The binder covers a mixed surface on a putative isomerase from Acidobacteriaceae, where strands, a helix and neighbouring loops form a hydrophobic patch with charged residues, mostly acidic, at its edges. The sequence used here may be a single domain of the protein.

Target sequence: MTKEEVGKLYGRYVKAWKAISVEKRMKILEDVFAADVQYLVPEFQGGREAALEDMAGFQEKFPGAHFEVTEISAHHDVALMTWVLVQLDGTHAMTGHDSLRISSEGKIVNLITFGPSVAMAD

Starting sequence of the 66-residue minibinder: MLEEIIEVLRRLAEILSAEYDRLVERDPDGSDESNRRARRMLFIMMVYVWMLTRAAERLEREERQQ

Predicted starting complex, target first:
Amino acid sequence: MTKEEVGKLYGRYVKAWKAISVEKRMKILEDVFAADVQYLVPEFQGGREAALEDMAGFQEKFPGAHFEVTEISAHHDVALMTWVLVQLDGTHAMTGHDSLRISSEGKIVNLITFGPSVAMAD
Amino acid sequence: MLEEIIEVLRRLAEILSAEYDRLVERDPDGSDESNRRARRMLFIMMVYVWMLTRAAERLEREERQQ
């Protein structure tokens, strides 16, 4: 996949972290995740259900916070995404990376998170 | 034991959130840089506490299923 195609795919994924209904979030994940996706964060691993739980818990705790992509690197069927966690007031708080493996159907098979760490000043 | 840890983490999150809200109330427009820096640090602390809490909650569920 091209860098642009990866950016659009991941862009749809990060929308699932916004304050949206469970139904919209599930539809996004059906679109962007493989059925057998591996969701690996530093603290645990799981599948689609683990990601759904994190997204819901995140928005419940931090309403209006969101993620923005600041850098994309892609080749073959893998990508490295750099993101920042942005507060409701626009302040950049934290940064991290997601490593992706993408299927031939253009779906995320592995989503591996590194971080977060404190972001540089906005 | 794990339940106690989760309770302490949730209480810490409440304390952090209350202080965050107090700072927002003091400067709702975000015009004071010092206030914005303090809120940013509290937000970061709240995120780390949330990460620990959700990890502990998942571990607790796994232990119950055994």
């Amino acid at each position: 996949m091209t860098k642009e195609e990866v950016g659009k795919l991941y862009g749809r994924y990060v929308k699932a972290w916004k304050a949206i209904s469970v139904e919209k979030r599930m539809k996004i994940l059906e679109d962007v995740f493989a059925a057998d996706v591996q969701y690996l964060v530093p603290e645990f691993q799981g599948g689609r259900e683990a990601a759904l739980e994190d997204m819901a818990g995140f928005q419940e705790k931090f309403p209006g916070a969101h993620f923005e992509v600041t850098e994309i690197s892609a080749h073959h069927d893998v990508a490295l995404m750099t993101w920042v966690l942005v507060q409701l007031d626009g302040t950049h708080a934290m940064t991290g990376h997601d490593s992706l493996r993408i299927s031939s159907e253009g779906k995320i098979v592995n989503l591996i998170t590194f971080g977060p760490s404190v972001a540089m000043a906005d | 034991m794990l339940e106690e840890i989760i309770e302490v983490l949730r209480r810490l999150a409440e304390i952090l959130s209350a202080e965050y809200d107090r700072l927002v109330e003091r400067d709702p427009d975000g015009s004071d840089e010092s206030n914005r820096r303090a809120r940013r640090m509290l937000f970061i602390m709240m995120v780390y506490v949330w990460m620990l809490t959700r990890a502990a909650e998942r571990l607790e569920r796994e232990e119950r299923q055994q």

The binder's second helix supplies most of the starting interface, laying nonpolar side chains across the patch and extending arginines toward its edges. All structures and binding outcomes described here are computed, and none is measured. Each mutant is made from, and compared with, the incumbent, meaning the best design so far. Residues belong to the binder unless marked as the target's.

The first mutant combines F43->V with Y48->M and is predicted to impair binding severely. Both sites lie on the second helix, where F43 nestles among target F62, A65, L85, Q87 and A93, and Y48 rests on target M94. The mutant cannot be placed reliably on the target. Valine is probably too short to fill the space of the phenyl ring, although the two replacements cannot be judged separately.

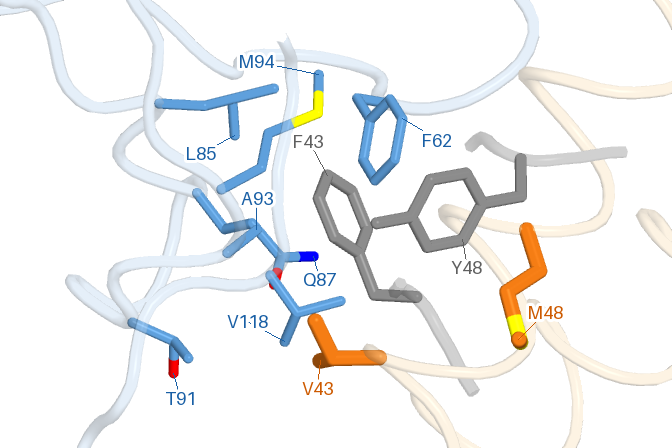
F43->V and Y48->M near target F62, L85, Q87, A93 and M94, with old side chains in gray, new ones in orange and target residues in blue. In every panel, a dashed line is a polar contact in that particular model; the text goes by what most predictions agree on, which may be fewer bonds.

S17->V, on the first helix, is predicted to leave binding essentially unchanged. Neither serine nor valine makes a lasting contact with the target, so the added nonpolar surface seems to find no partner. The starting design remains the incumbent.

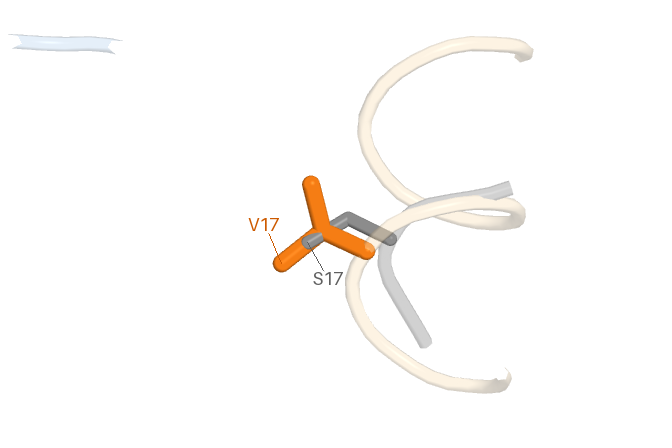
S17->V, with no target residue near enough to draw.

Together, E14->A and Y48->F are predicted to improve binding. Position 14, on the first helix, has no steady target contact in either form, while F48 lies against target M94 as the tyrosine does. Keeping the ring without its hydroxyl may suit this nonpolar neighbour, and alanine may favor the helix, but the contacts do not show which matters. Both replacements are carried forward.

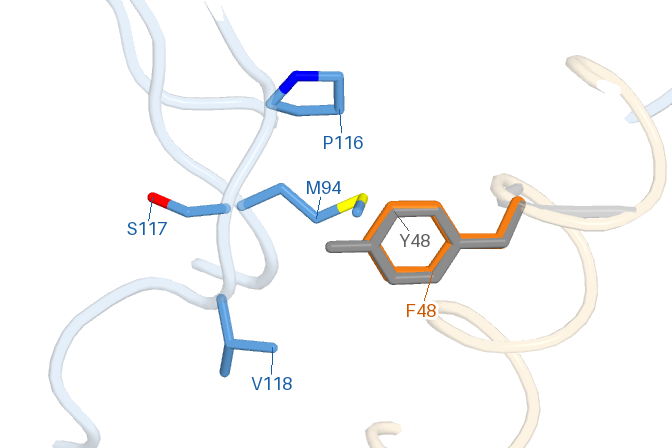
Y48->F beside target M94, P116, S117 and V118.

The pairing of G30->Q with M51->L is predicted to improve binding, and both enter the incumbent. In the loop between the helices, Q30 reaches target D89, where glycine has no side chain to offer. On the second helix, L51 takes over the methionine's contact with target P116, while F43 loses touch with target A65. The gain could come from the new loop contact, from a less flexible side chain against the proline, or from both.

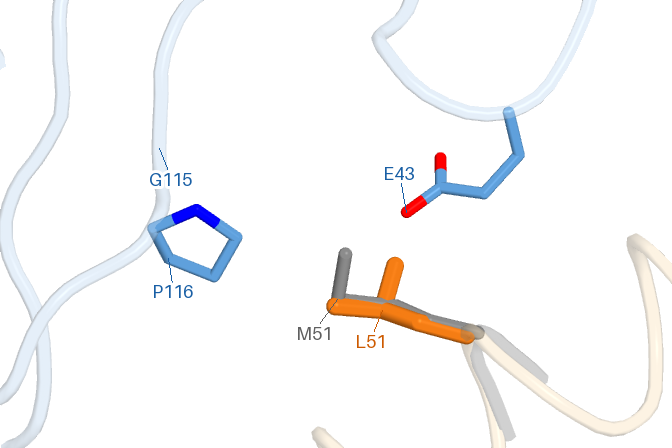
M51->L beside target E43, G115 and P116.

On its own, R58->F is predicted to impair binding greatly. Late in the second helix, R58 lies along target F44 and forms a salt bridge with target E53. With phenylalanine there, no dependable complex emerges. A ring could in principle pack against the target's phenylalanine, but it cannot pair with a carboxylate, which suggests that this acidic edge calls for a positive charge.

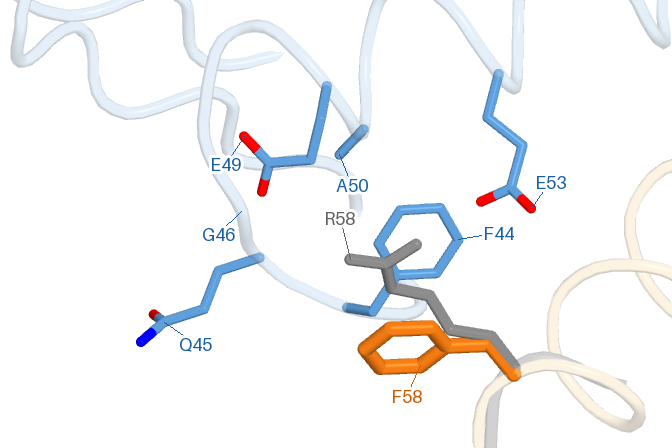
R58->F, overlaid on the earlier pose, near target F44, E49, A50 and E53.

A mutant carrying L52->A and R54->M on the second helix is predicted to impair binding sharply. R54 forms salt bridges with target E43 and D54 and also leans on target F44. The mutant sits differently on the surface, with M54 against target R48 instead. Position 52 has no regular contact before or after, so the lost charge pairs are the likelier cause, though removing leucine might also loosen the binder's fold.

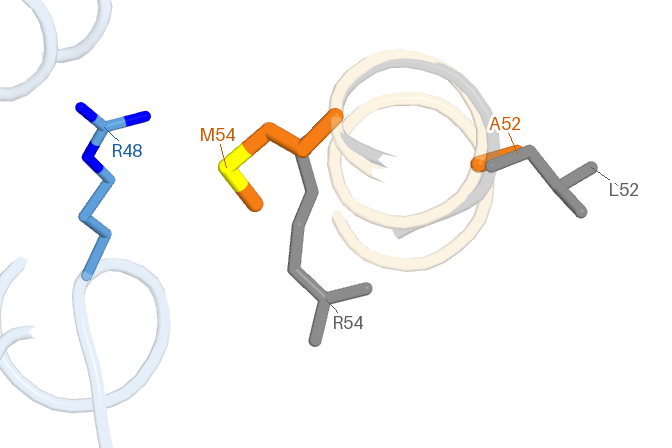
R54->M and L52->A, with target R48 drawn and the old binder overlaid on the new pose.

M1->G with D29->G is predicted to impair binding by a wide margin. Neither the N-terminal methionine nor the loop aspartate steadily engages the target, yet the mutant has no well-defined position on it. The contacts do not explain this result. One possibility is that glycine at 29 makes the connecting loop too flexible to hold the helices in place.

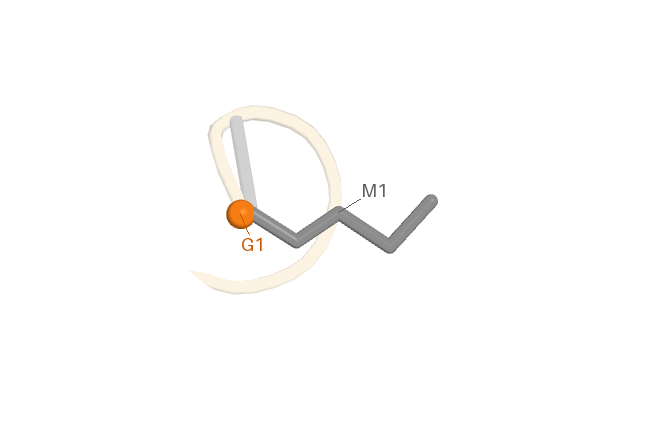
M1->G, overlaid on the earlier pose, with no target residue within drawing range.

Introducing V47->Y and W50->Y is predicted to impair binding severely. In the middle of the second helix, V47 fits against target F62, L85 and M94, and W50 spreads over target G57, F58, K61 and F62. The mutant's placement is too uncertain to assign contacts. Tyrosine may be too bulky at 47 and cover too little at 50, and at either site it brings a hydroxyl to largely nonpolar surroundings.

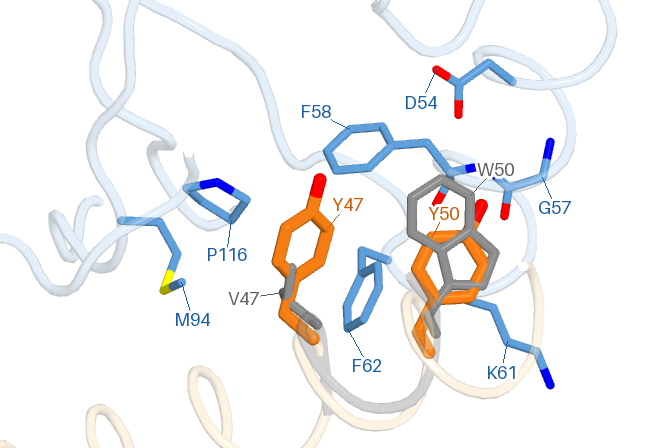
W50->Y and V47->Y among target D54, G57, F58, K61, F62, M94 and P116.

The double replacement F43->R and R54->A is predicted to impair binding heavily, and it yields no trustworthy arrangement of the two chains. It puts a charge where the F43 ring meets target F62, L85, Q87 and A93, and removes the charge that pairs with target E43 and D54. Either mismatch could be enough, since burying arginine among nonpolar groups is costly and alanine cannot form salt bridges.

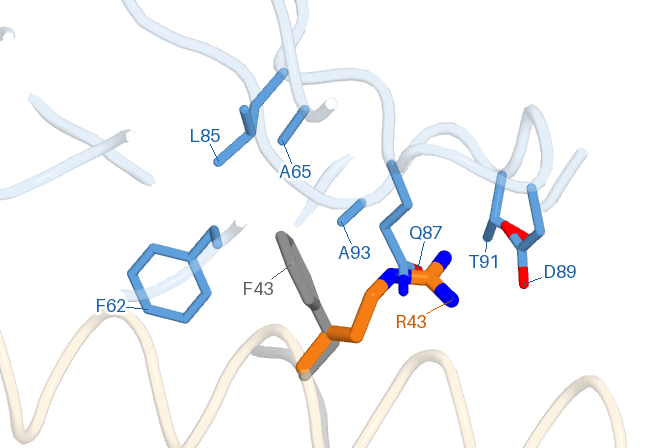
F43->R, overlaid on the earlier pose, near target F62, L85, Q87, D89 and A93.

The single replacement I44->W is predicted to impair binding drastically. From the second helix, I44 tucks against target A93, M94 and V118, whereas the tryptophan mutant finds no convincing fit. Both side chains are hydrophobic, so the difficulty is probably one of size and shape, with the indole holding the helix away from the target strand.

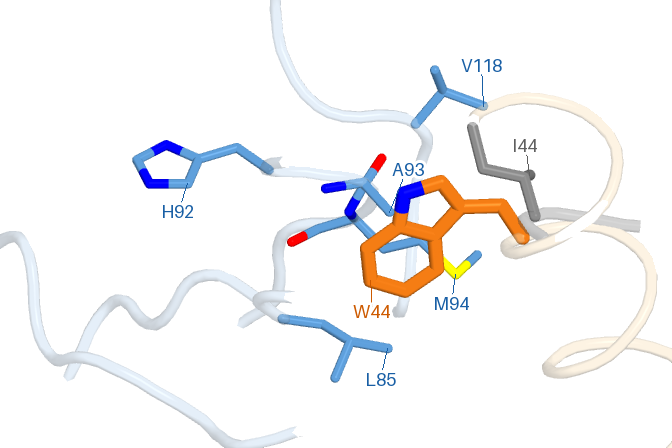
I44->W, overlaid on the earlier pose, near target L85, H92, A93, M94 and V118.

On the first helix, A13->D is predicted to improve binding. Alanine has no stable partner on the target, but aspartate forms a salt bridge with target K61, and S17, one turn along, now hydrogen bonds to the same lysine. Elsewhere, R40 gains contact with target A121, and R54 stops packing against target D54 while keeping the salt bridge. The benefit plausibly comes from tying the first helix to a positive charge at the rim. D13 joins the incumbent.

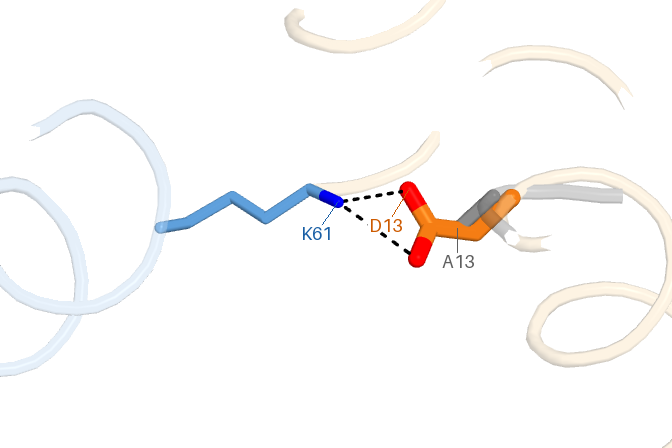
A13->D beside target K61.

R22->A is predicted to make little difference to binding. This first-helix position holds no persistent target contact with either residue, so its charge appears dispensable for the interface. The replacement is not kept.

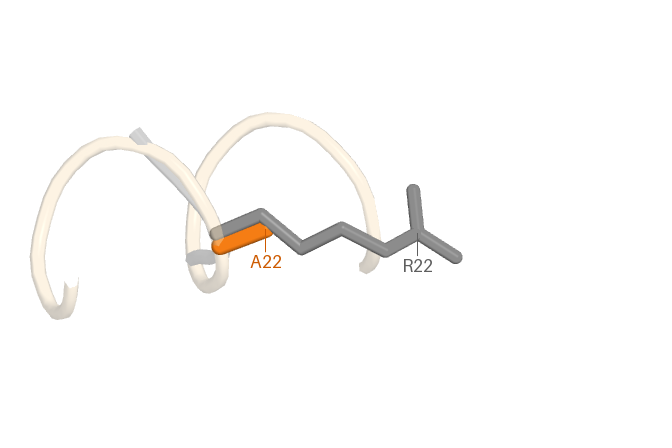
R22->A, with no target residue close enough to appear.

Combining W50->N with R58->I is predicted to impair binding greatly. In the incumbent, W50 covers target D54, G57, F58, K61 and F62, while R58 touches target F44 and A50 and pairs with target E49 and E53. No reliable binding mode is found for the mutant. Asparagine lacks the indole's broad face and isoleucine lacks the arginine's charge, so both may contribute.

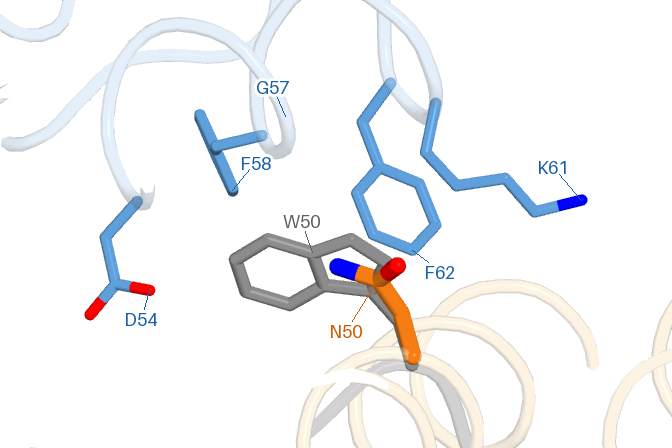
W50->N, overlaid on the earlier pose, near target D54, G57, F58, K61 and F62.

When A55->Y accompanies R58->I, the mutant is predicted to impair binding sharply. On the second helix, A55 touches target E43 and F44, but Y55 retains only the glutamate. I58 still meets target F44, yet loses target A50 and the salt bridges to target E49 and E53. R61 also parts from target E53, while L51 gains a contact with target E43. Packing apparently cannot substitute for charge pairing here, although the tyrosine's bulk may share the blame.

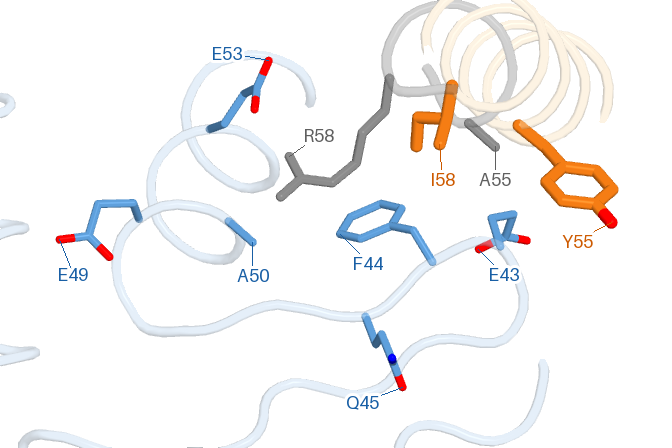
R58->I and A55->Y near target E43, F44, E49, A50 and E53.

F48->P together with R61->V is predicted to impair binding severely. Neither new residue keeps a steady hold on the target, so the ring's contact with target M94 and the arginine's salt bridge with target E53 both disappear. R40 also loses target A121, V47 loses target L85, and R58 no longer pairs with target E49. Such scattered losses would fit a second helix distorted by proline, which cannot donate a backbone hydrogen bond, but its effect is not isolated.

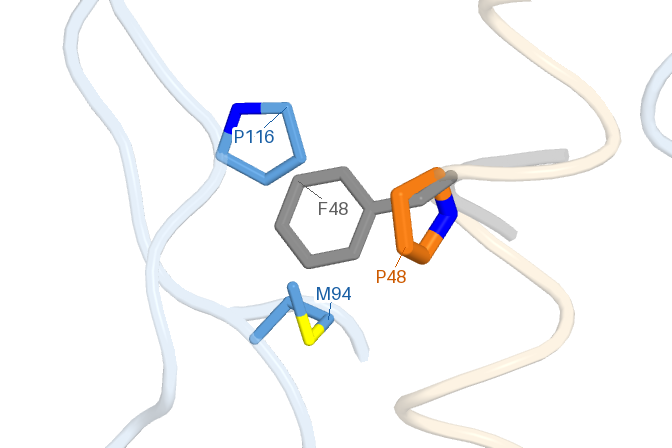
F48->P beside target M94 and P116.

The mutant with D13->Q and F43->H is predicted to impair binding heavily, and its position on the target is unresolved. Neutral glutamine cannot reproduce the salt bridge from D13 to target K61. Histidine keeps a ring at 43, but a smaller and more polar one, probably less suited to target F62, L85 and A93. The share of each replacement is unknown.

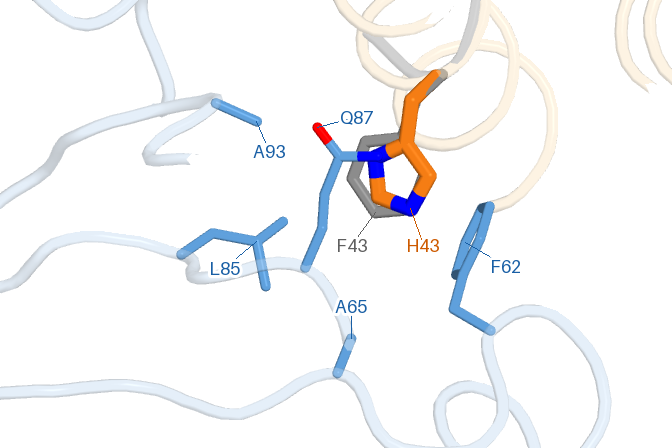
F43->H, overlaid on the earlier pose, near target F62, A65, L85, Q87 and A93.

The best design overall carries A13->D, E14->A, G30->Q, Y48->F and M51->L. It is predicted to bind far better than the starting design, and its interface is modelled with confidence.

Final sequence: MLEEIIEVLRRLDAILSAEYDRLVERDPDQSDESNRRARRMLFIMMVFVWLLTRAAERLEREERQQ

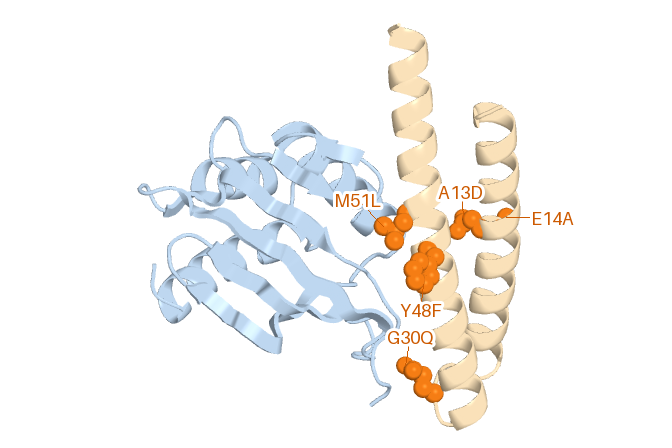
The whole final complex, with the target in pale blue, the binder in pale orange and side chains that differ from the start as orange spheres.

For this target, the predictions favor an unbroken helix with a closely fitted hydrophobic face. F43 and W50 supply broad aromatic surfaces around target F62, which M46 also touches. I44 and V47 provide compact branched side chains against target M94, with F48 alongside and L51 on target P116. The acidic edge appears to want arginines, with R54 facing target E43 and D54, R58 facing target E49 and E53, and R61 facing target E53, and a small A55 among them. Polar contacts complete the rim: D13 and S17 meet target K61, Q30 hydrogen bonds to target D89, and R40 reaches the backbone of target H92 and A119.

The clearest things to avoid are tryptophan at 44 and phenylalanine at 58, each disfavored on its own. With less certainty, the paired replacements argue against smaller or more polar residues at 43 and 50, added bulk at 47 and 55, uncharged residues at 54 and 61, proline within the binding helix, and glycine at loop position 29.